# Variants of an antibody Fv against a DUF2767 family protein

The target is a DUF2767 family protein from Enterobacterales, and the sequence used here may be one domain of it.

Target sequence: MKIDVGLNDNLYDEACRLTGMCCLTMARDGEEINRAQLTVELMRLLGTCIEQVGQCPSPLLFAIEELNAGPDADAGDDGS

Starting Fv: VH: QVQLVQSGAEVKKPGASVKVSCKAFGYTNTYYLIHWVRQAPGQGLEWVGWIDLDLRIRRYAQKFQGRVTMTRDTSISTAYMELSRLRSDDTAVYYCARGIFGYGRDRNDYWGQGTMVTVSS VL: DIQMTQSPSSVSASVGDRVTIACQASQSVRSYLNWYQQRPGKAPQLLIYKGSNLYSGVPSRFSGSGSGTDFTLTINSLQPEDFATYYCQQIYDFLVTFGGGTKLEIK

Here is the predicted structure of the unmutated complex.
Amino acid sequence: MKIDVGLNDNLYDEACRLTGMCCLTMARDGEEINRAQLTVELMRLLGTCIEQVGQCPSPLLFAIEELNAGPDADAGDDGS
Amino acid sequence: QVQLVQSGAEVKKPGASVKVSCKAFGYTNTYYLIHWVRQAPGQGLEWVGWIDLDLRIRRYAQKFQGRVTMTRDTSISTAYMELSRLRSDDTAVYYCARGIFGYGRDRNDYWGQGTMVTVSS
Amino acid sequence: DIQMTQSPSSVSASVGDRVTIACQASQSVRSYLNWYQQRPGKAPQLLIYKGSNLYSGVPSRFSGSGSGTDFTLTINSLQPEDFATYYCQQIYDFLVTFGGGTKLEIK
């Protein structure tokens, strides 16, 4: 059964747009595109947004969390 | 002003584990990471890894994969680094440092005082 | 991993001299290159970030230049307090790396 991805469509669409923008920027700069480096680029964008706007955009958090939802995501975390 | 205070010196035998703490004071709403960097006597700086205090993300240098675990307790603004299966060449001063990403400020601007870990028979 | 090669490993100089320290990355780190000073028994202190920006409180006799793979730290008119070890650091990659260090000694 397919997961209903219609829930939070605006959030998912915005997260995909931000991720795609980072990928295209990395490609333009001649960088290898992989999960680890893409995560770093999204985290840099996050830091910039917090400094400039004072808050974290929800689509950006979602993108970072989705990229890091793999098998190693919860190792050693305090569960906060 | 952010200040990082580390736990005290440790003396360990080979095969044991050590857990070093790094508590942040003067915390602001600025997004940052905690890096761990070690320095063996007379040697250069060696990056161990970083942990994000707000997200559940951490990265370790390949050399330490499988032996290091970085954790956090956000309620007390504290990061931890645990290194297992210690050997004599793990003897070093272990530093924590604040990492800032983004806005052109990717750097380690505040450092803890260091924690000496001595591994000897 | 991005390897950072720092040269020279040591240099002897006198107060008032100009010293140049080089750092080379195995691949482009764009401008994500920092310089640190470490005095004996002390934690490292940030000098230069993002290639050429002086950190707050750092004297203007320190300067950084370069981008991509080749970077330079320059210290003009050395002072007694400048005799220390200097490290470059790339923070472009999620796997951060330091150069091997350059020890600056009094001649």

The site is mostly helical. One stretch runs from Gln37 to Glu51 and mixes nonpolar and charged side chains, a second runs from Leu61 to Asn68, and acidic loops lie at the edges.

Binder residues carry H: for the heavy chain or L: for the light chain, and target residues have no prefix. Numbering is sequential along each chain and follows no antibody scheme. All structures and binding outcomes here are computed predictions, with no assay behind them. Each variant is compared with the parent, the best design up to that point.

## H:L55K

H:Leu55, in CDR-H2, rests against the target's Leu61 and Ile64. With lysine in its place, the variant is far superior by the score and becomes the parent.

H:Lys55 keeps only the Leu61 contact, but CDR-H3 also settles differently: H:Tyr103 gains a hydrogen bond to Glu41, and H:Phe101 trades Arg44 for Gly47. A positive charge may suit this acidic target, although the lysine forms no salt bridge and its own contacts do not explain the gain.

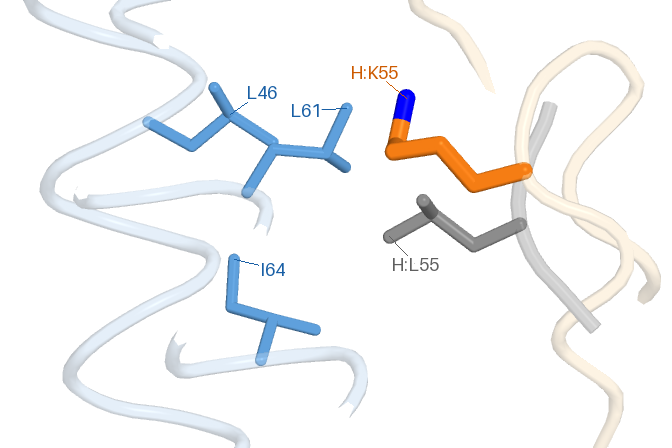
H:L55K, with the old side chain in gray, the new one in orange and target residues Leu46, Leu61 and Ile64 in blue. In every panel, a dashed line is a polar contact in that particular model; the text follows the consensus of the predictions, so the two can differ.

## H:F101N + L:Y32K

H:Phe101, in CDR-H3, covers Met43, Leu46 and Gly47, while L:Tyr32, in CDR-L1, lies against Arg44. These changes are expected to hurt greatly, and the parent stays.

The variant cannot be placed reliably on the target, so its contacts are unknown. Asparagine is probably too small and polar to cover the nonpolar patch, and lysine would bring a positive charge next to Arg44. Either could be responsible.

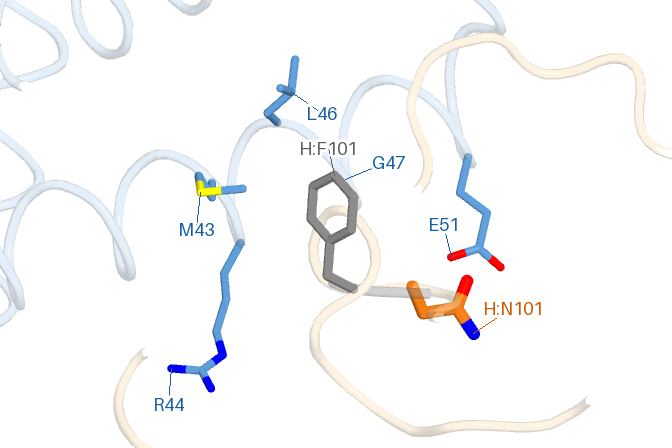
H:F101N, overlaid on the parent's pose, with target residues Met43, Arg44, Leu46, Gly47 and Glu51.

## H:I57L + L:D93Y

H:Ile57, in CDR-H2, touches Asn68, and L:Asp93, in CDR-L3, only grazes Gln37 and Val40. By the score this variant is far inferior, and it is dropped.

The prediction yields no trustworthy complex to inspect. Leucine branches differently from isoleucine, and tyrosine needs much more room than aspartate, so poor fit is possible at either position. The parent's modest contacts there do not account for so large a loss.

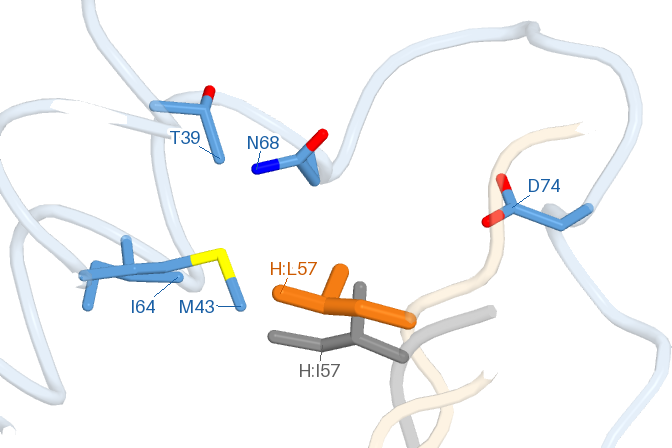
H:I57L with target residues Thr39, Met43, Ile64, Asn68 and Asp74.

## H:R59S + L:F94M

H:Arg59 hydrogen-bonds to Asn68, and L:Phe94 sits against Val40, Met43 and Arg44. The pair is expected to hurt, so neither change is kept.

H:Ser59 has no lasting contact with the target. L:Met94 keeps Val40 but leaves Met43 and Arg44 for Ala36 and Thr39, while H:Leu33 picks up Met43. The cost may come from the missing hydrogen bond, the loss of a broad ring over the helix, or both.

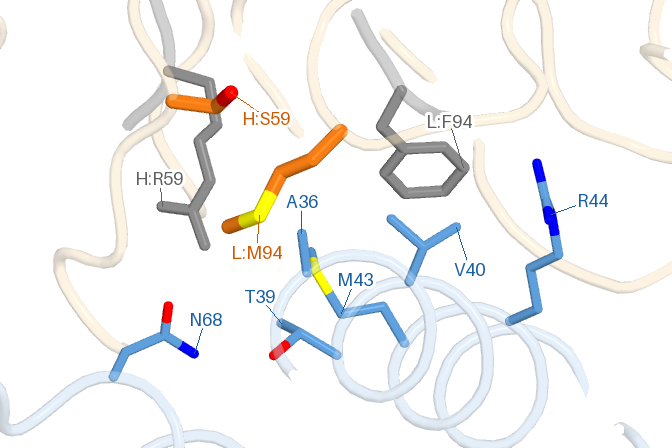
H:R59S + L:F94M with target residues Ala36, Thr39, Val40, Met43, Arg44 and Asn68.

## H:Y31I + H:W50F

H:Tyr31, in CDR-H1, contacts Ile50 and Cys56, and H:Trp50, in CDR-H2, leans on Met43. The result is far inferior by the score, leaving the parent in place.

No dependable binding arrangement emerges. Both replacements are hydrophobic but smaller, which suggests that at least one of these positions needs the reach of its original aromatic side chain.

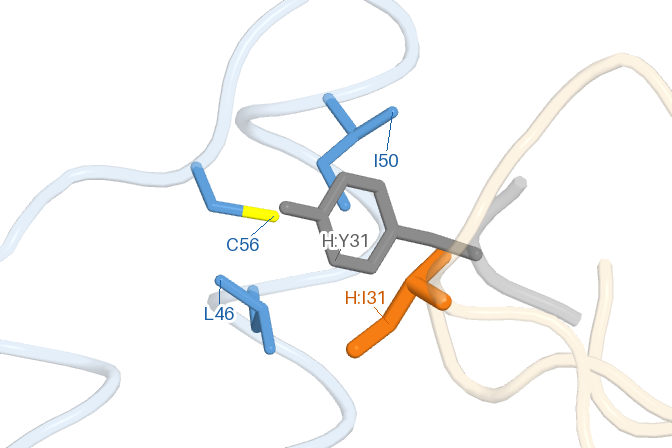
H:Y31I with target residues Leu46, Ile50 and Cys56.

## H:D52F + H:Y103I

H:Asp52 makes no consistent target contact. H:Tyr103 lies across Glu41, Arg44, Leu45 and Thr48, with a hydrogen bond to Glu41 and a backbone hydrogen bond to Thr48. Together the changes are expected to help, and both pass into the new parent.

H:Phe52 reaches Met43 and Leu46, and its neighbor H:Leu53 now meets Leu61. H:Ile103 retains only the Arg44 contact and the backbone bond. The new nonpolar packing in CDR-H2 plausibly outweighs what CDR-H3 gives up, though neither change is tested alone.

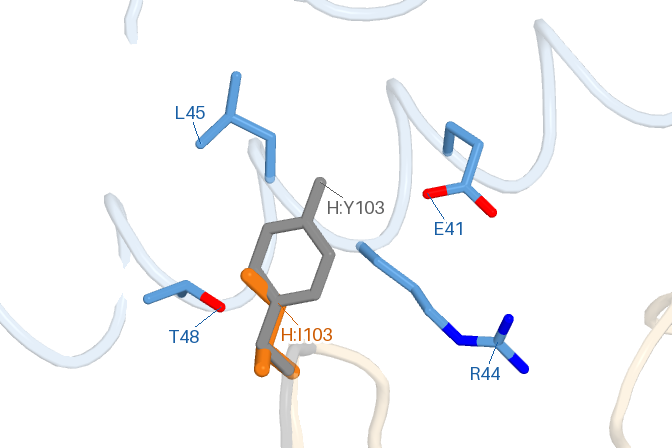
H:Y103I with target residues Glu41, Arg44, Leu45 and Thr48.

## H:G102S + H:I103L

H:Gly102 brushes Arg44, Gly47 and Thr48. Next to it, H:Ile103 touches Arg44 and has the backbone bond to Thr48. This variant is far inferior by the score and is set aside.

H:Ser102 contacts Gly47 and hydrogen-bonds to Glu51, while H:Leu103 keeps just the backbone bond. The Fv shifts, and although H:Lys55 gains a salt bridge to Glu65, H:Phe101 slides from Leu46 and Gly47 toward Val40 and Arg44. One reading is that a side chain at H:102 stops the loop from seating as it did.

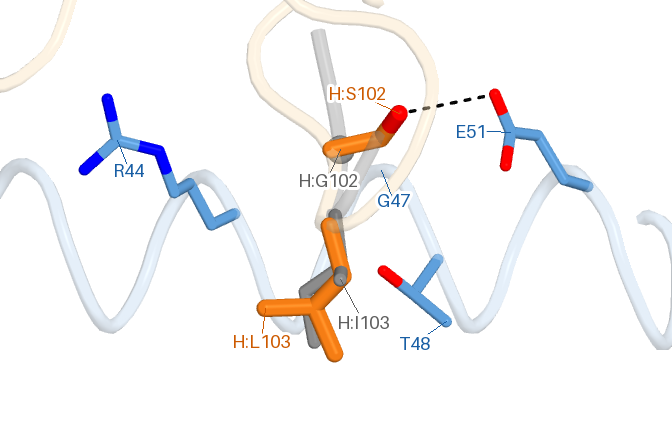
H:G102S + H:I103L with target residues Arg44, Gly47, Thr48 and Glu51.

## H:I103Y + L:D93N

H:Ile103, with its Arg44 contact and backbone bond to Thr48, returns to tyrosine. L:Asp93, in light contact with Gln37 and Val40, loses its charge. The combination is superior by the score and takes over as parent.

H:Tyr103 again spans Glu41, Arg44, Leu45 and Thr48 and hydrogen-bonds to Glu41. L:Asn93 remains peripheral. As the pose adjusts, H:Phe52 exchanges Met43 for Cys56, H:Tyr31 reaches Gln55 and H:Arg56 gains a backbone bond to Asn68, while L:Arg30 loses a salt bridge to Asp29. The tyrosine's broad contact is a likely contributor, but removing a negative charge near an acidic target may also matter.

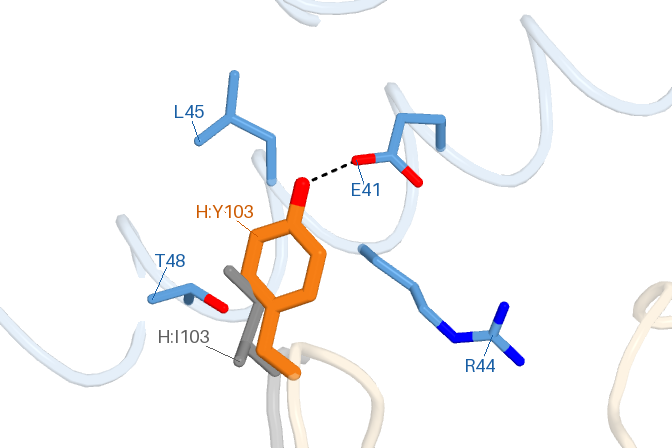
H:I103Y with target residues Glu41, Arg44, Leu45 and Thr48.

## H:Y103E + L:Y32S

Both tyrosines lie against Arg44, and H:Tyr103 also engages Glu41, Leu45 and Thr48. Replacing them is expected to hurt badly, so the parent is retained.

H:Glu103 holds only the backbone bond to Thr48, L:Ser32 loses regular contact with the target, and the Fv moves. Two aromatic surfaces around Arg44 are gone, and the new carboxylate may also be repelled by Glu41.

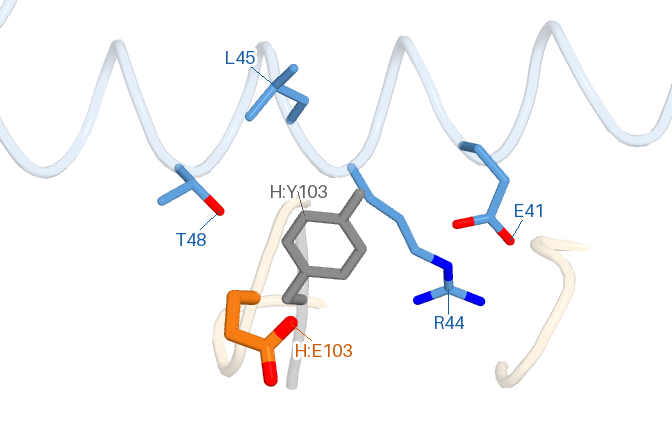
H:Y103E with target residues Glu41, Arg44, Leu45 and Thr48.

## H:I57H + L:F94D

In this parent H:Ile57 rests on Ile64 and Glu65, and L:Phe94 covers Val40, Met43 and Arg44. The variant comes out inferior by the score and is not carried forward.

H:His57 touches Leu61 and hydrogen-bonds to Glu65 but leaves Ile64. L:Asp94 contacts only Val40. The new hydrogen bond apparently fails to offset the reduced packing and the cost of placing a charge against a nonpolar side chain.

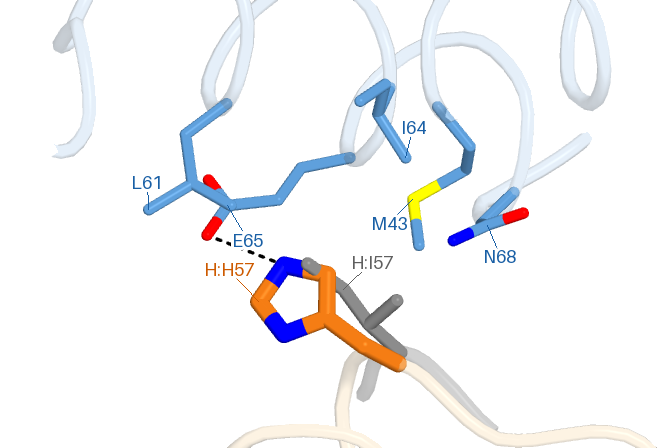
H:I57H with target residues Met43, Leu61, Ile64, Glu65 and Asn68.

## H:L53Y + H:R105H

H:Leu53 touches Leu61. H:Arg105, in CDR-H3, forms a salt bridge with Glu51 and a hydrogen bond to the backbone of Gly47. These changes are expected to hurt a great deal, and both are discarded.

H:Tyr53 keeps Leu61 and adds a hydrogen bond to Glu65, but H:His105 scarcely reaches Glu51. The pose changes, and H:Phe101 loses Leu46. Histidine is shorter than arginine and mostly neutral, so the lost salt bridge is a likely cause, though the bulkier tyrosine could contribute.

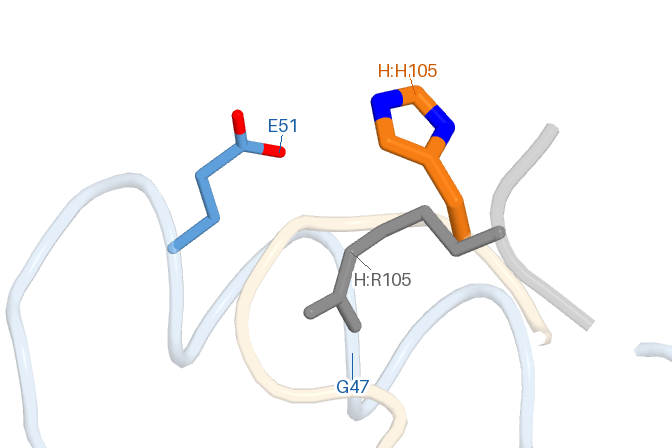
H:R105H with target residues Gly47 and Glu51.

## L:I91L

L:Ile91, in CDR-L3, hydrogen-bonds to Arg44 through its backbone. The leucine variant is about level by the score, and the parent stays.

L:Leu91 makes the same bond. Elsewhere L:Tyr92 gains packing against Glu31, and H:Tyr31 loses Gln55. Because the interaction uses the main chain, a similar side chain can probably serve equally well.

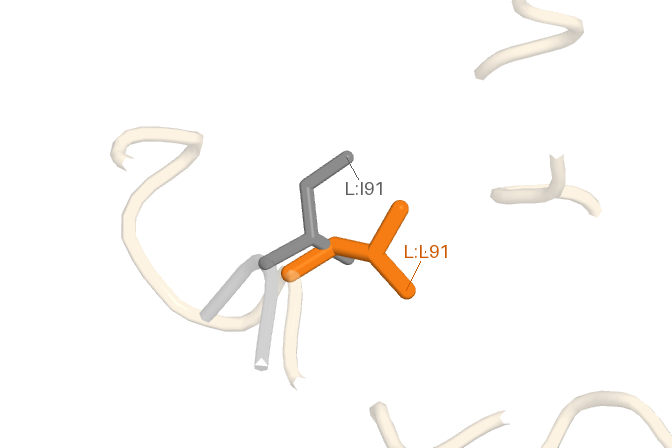
L:I91L, with no target residue near enough to be drawn.

## H:R58K + L:N93S

H:Arg58 lies against Asp74 in the target's acidic tail, and L:Asn93 skims Gln37 and Val40. This pair is expected to hurt and is not adopted.

H:Lys58 has only a faint contact with Asp77, as does L:Ser93 with Val40. H:Tyr31 loses Gln55, and H:Phe52 loses Cys56. Arginine's longer, flatter side chain may meet the tail better, but these marginal contacts give no firm explanation.

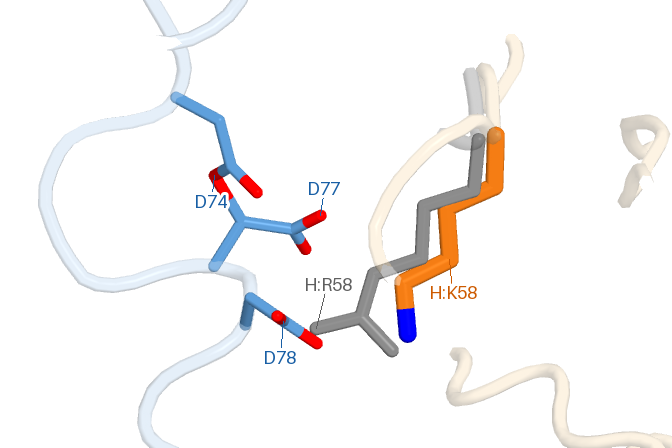
H:R58K with target residues Asp74, Asp77 and Asp78.

## L:Y92S + L:N93L

L:Tyr92 hydrogen-bonds to Glu31 through its side chain and to Arg44 through its backbone, while L:Asn93 sits at the fringe of Gln37 and Val40. By the score the variant is far inferior, and the parent stands.

L:Ser92 preserves the backbone bond but not the one to Glu31, and L:Leu93 just brushes Arg44. The Fv repositions, breaking the bond from L:Arg30 to the backbone of Asp29. Serine is probably too short to secure this acidic edge, and leucine may be a poor substitute for a small polar residue.

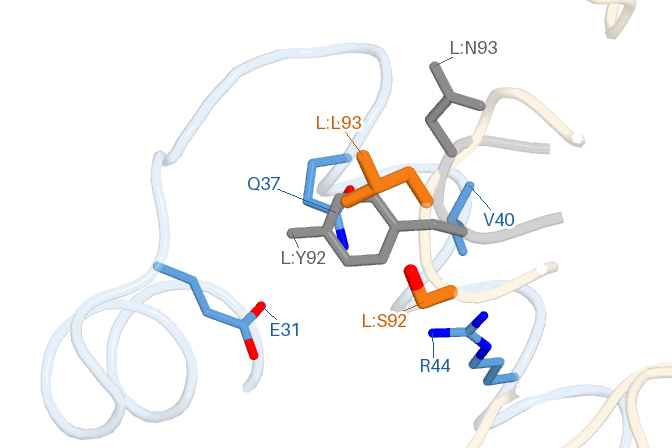
L:Y92S + L:N93L with target residues Glu31, Gln37, Val40 and Arg44.

## H:G102E + L:Y92Q

H:Gly102 lightly touches Arg44, Gly47 and Thr48, and L:Tyr92 bonds to Glu31 and Arg44. The changes are expected to hurt severely, and neither is kept.

H:Glu102 presses against Gly47, Thr48 and Glu51, putting two negative charges close together. L:Gln92 makes backbone bonds to Gln37 and Arg44 but loses Glu31, and the binder shifts. Crowding, repulsion from Glu51 and the missing tyrosine could all play a part.

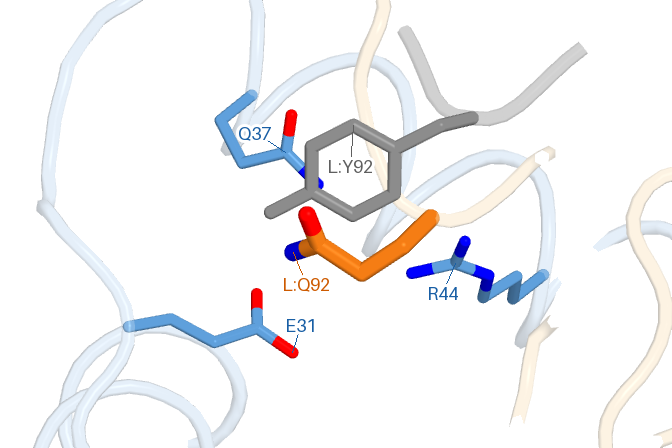
L:Y92Q with target residues Glu31, Gln37 and Arg44.

## H:D52F + H:L55K + L:D93N

The best design overall is the parent produced by H:I103Y + L:D93N. Since H:Tyr103 is restored, it differs from the start by H:D52F + H:L55K + L:D93N. It is far superior to the start by the score, and its interface is predicted with confidence.

Final Fv: VH: QVQLVQSGAEVKKPGASVKVSCKAFGYTNTYYLIHWVRQAPGQGLEWVGWIFLDKRIRRYAQKFQGRVTMTRDTSISTAYMELSRLRSDDTAVYYCARGIFGYGRDRNDYWGQGTMVTVSS VL: DIQMTQSPSSVSASVGDRVTIACQASQSVRSYLNWYQQRPGKAPQLLIYKGSNLYSGVPSRFSGSGSGTDFTLTINSLQPEDFATYYCQQIYNFLVTFGGGTKLEIK

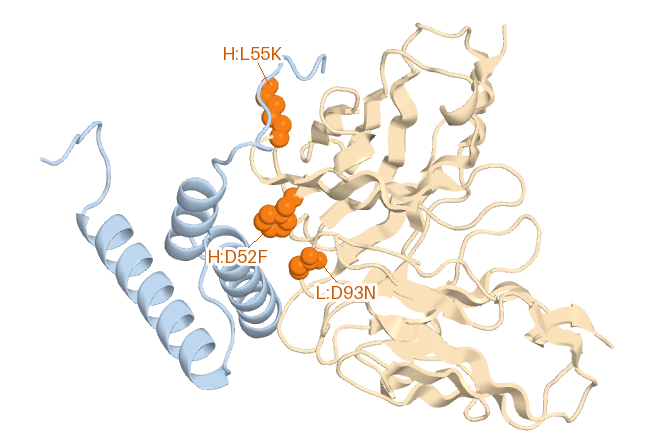
The whole final complex, with the target in pale blue, the binder in pale orange and the side chains that differ from the start as orange spheres.

## What this target wants from a binder

The predictions favor aromatic side chains along the target's Gln37 to Glu51 stretch. H:Trp50, H:Phe52, H:Phe101 and L:Phe94 share the nonpolar surface of Val40, Met43 and Leu46, H:Tyr31 covers Ile50, and H:Tyr103 combines broad packing with a hydrogen bond to Glu41. Arg44 is surrounded by rings, including L:Tyr32, and held by a salt bridge from H:Asp106 and backbone bonds from L:Ile91 and L:Tyr92. The aliphatic H:Leu53 and H:Ile57 meet Leu61 and Ile64.

At the acidic edges, the predictions favor long basic or hydrogen-bonding side chains: H:Arg105 at Glu51, L:Arg30 and L:Tyr92 at Glu31, and H:Arg58 at Asp74. Lysine at H:55 is the only change predicted to help on its own, and L:91 accepts either isoleucine or leucine.

They disfavor adding a side chain at H:Gly102, placing bulk at L:93, shortening the contacting arginines, putting acids beside Glu41 or Glu51 and, in most cases, shrinking the aromatics. These cautions come from paired changes, so each position's share remains an inference.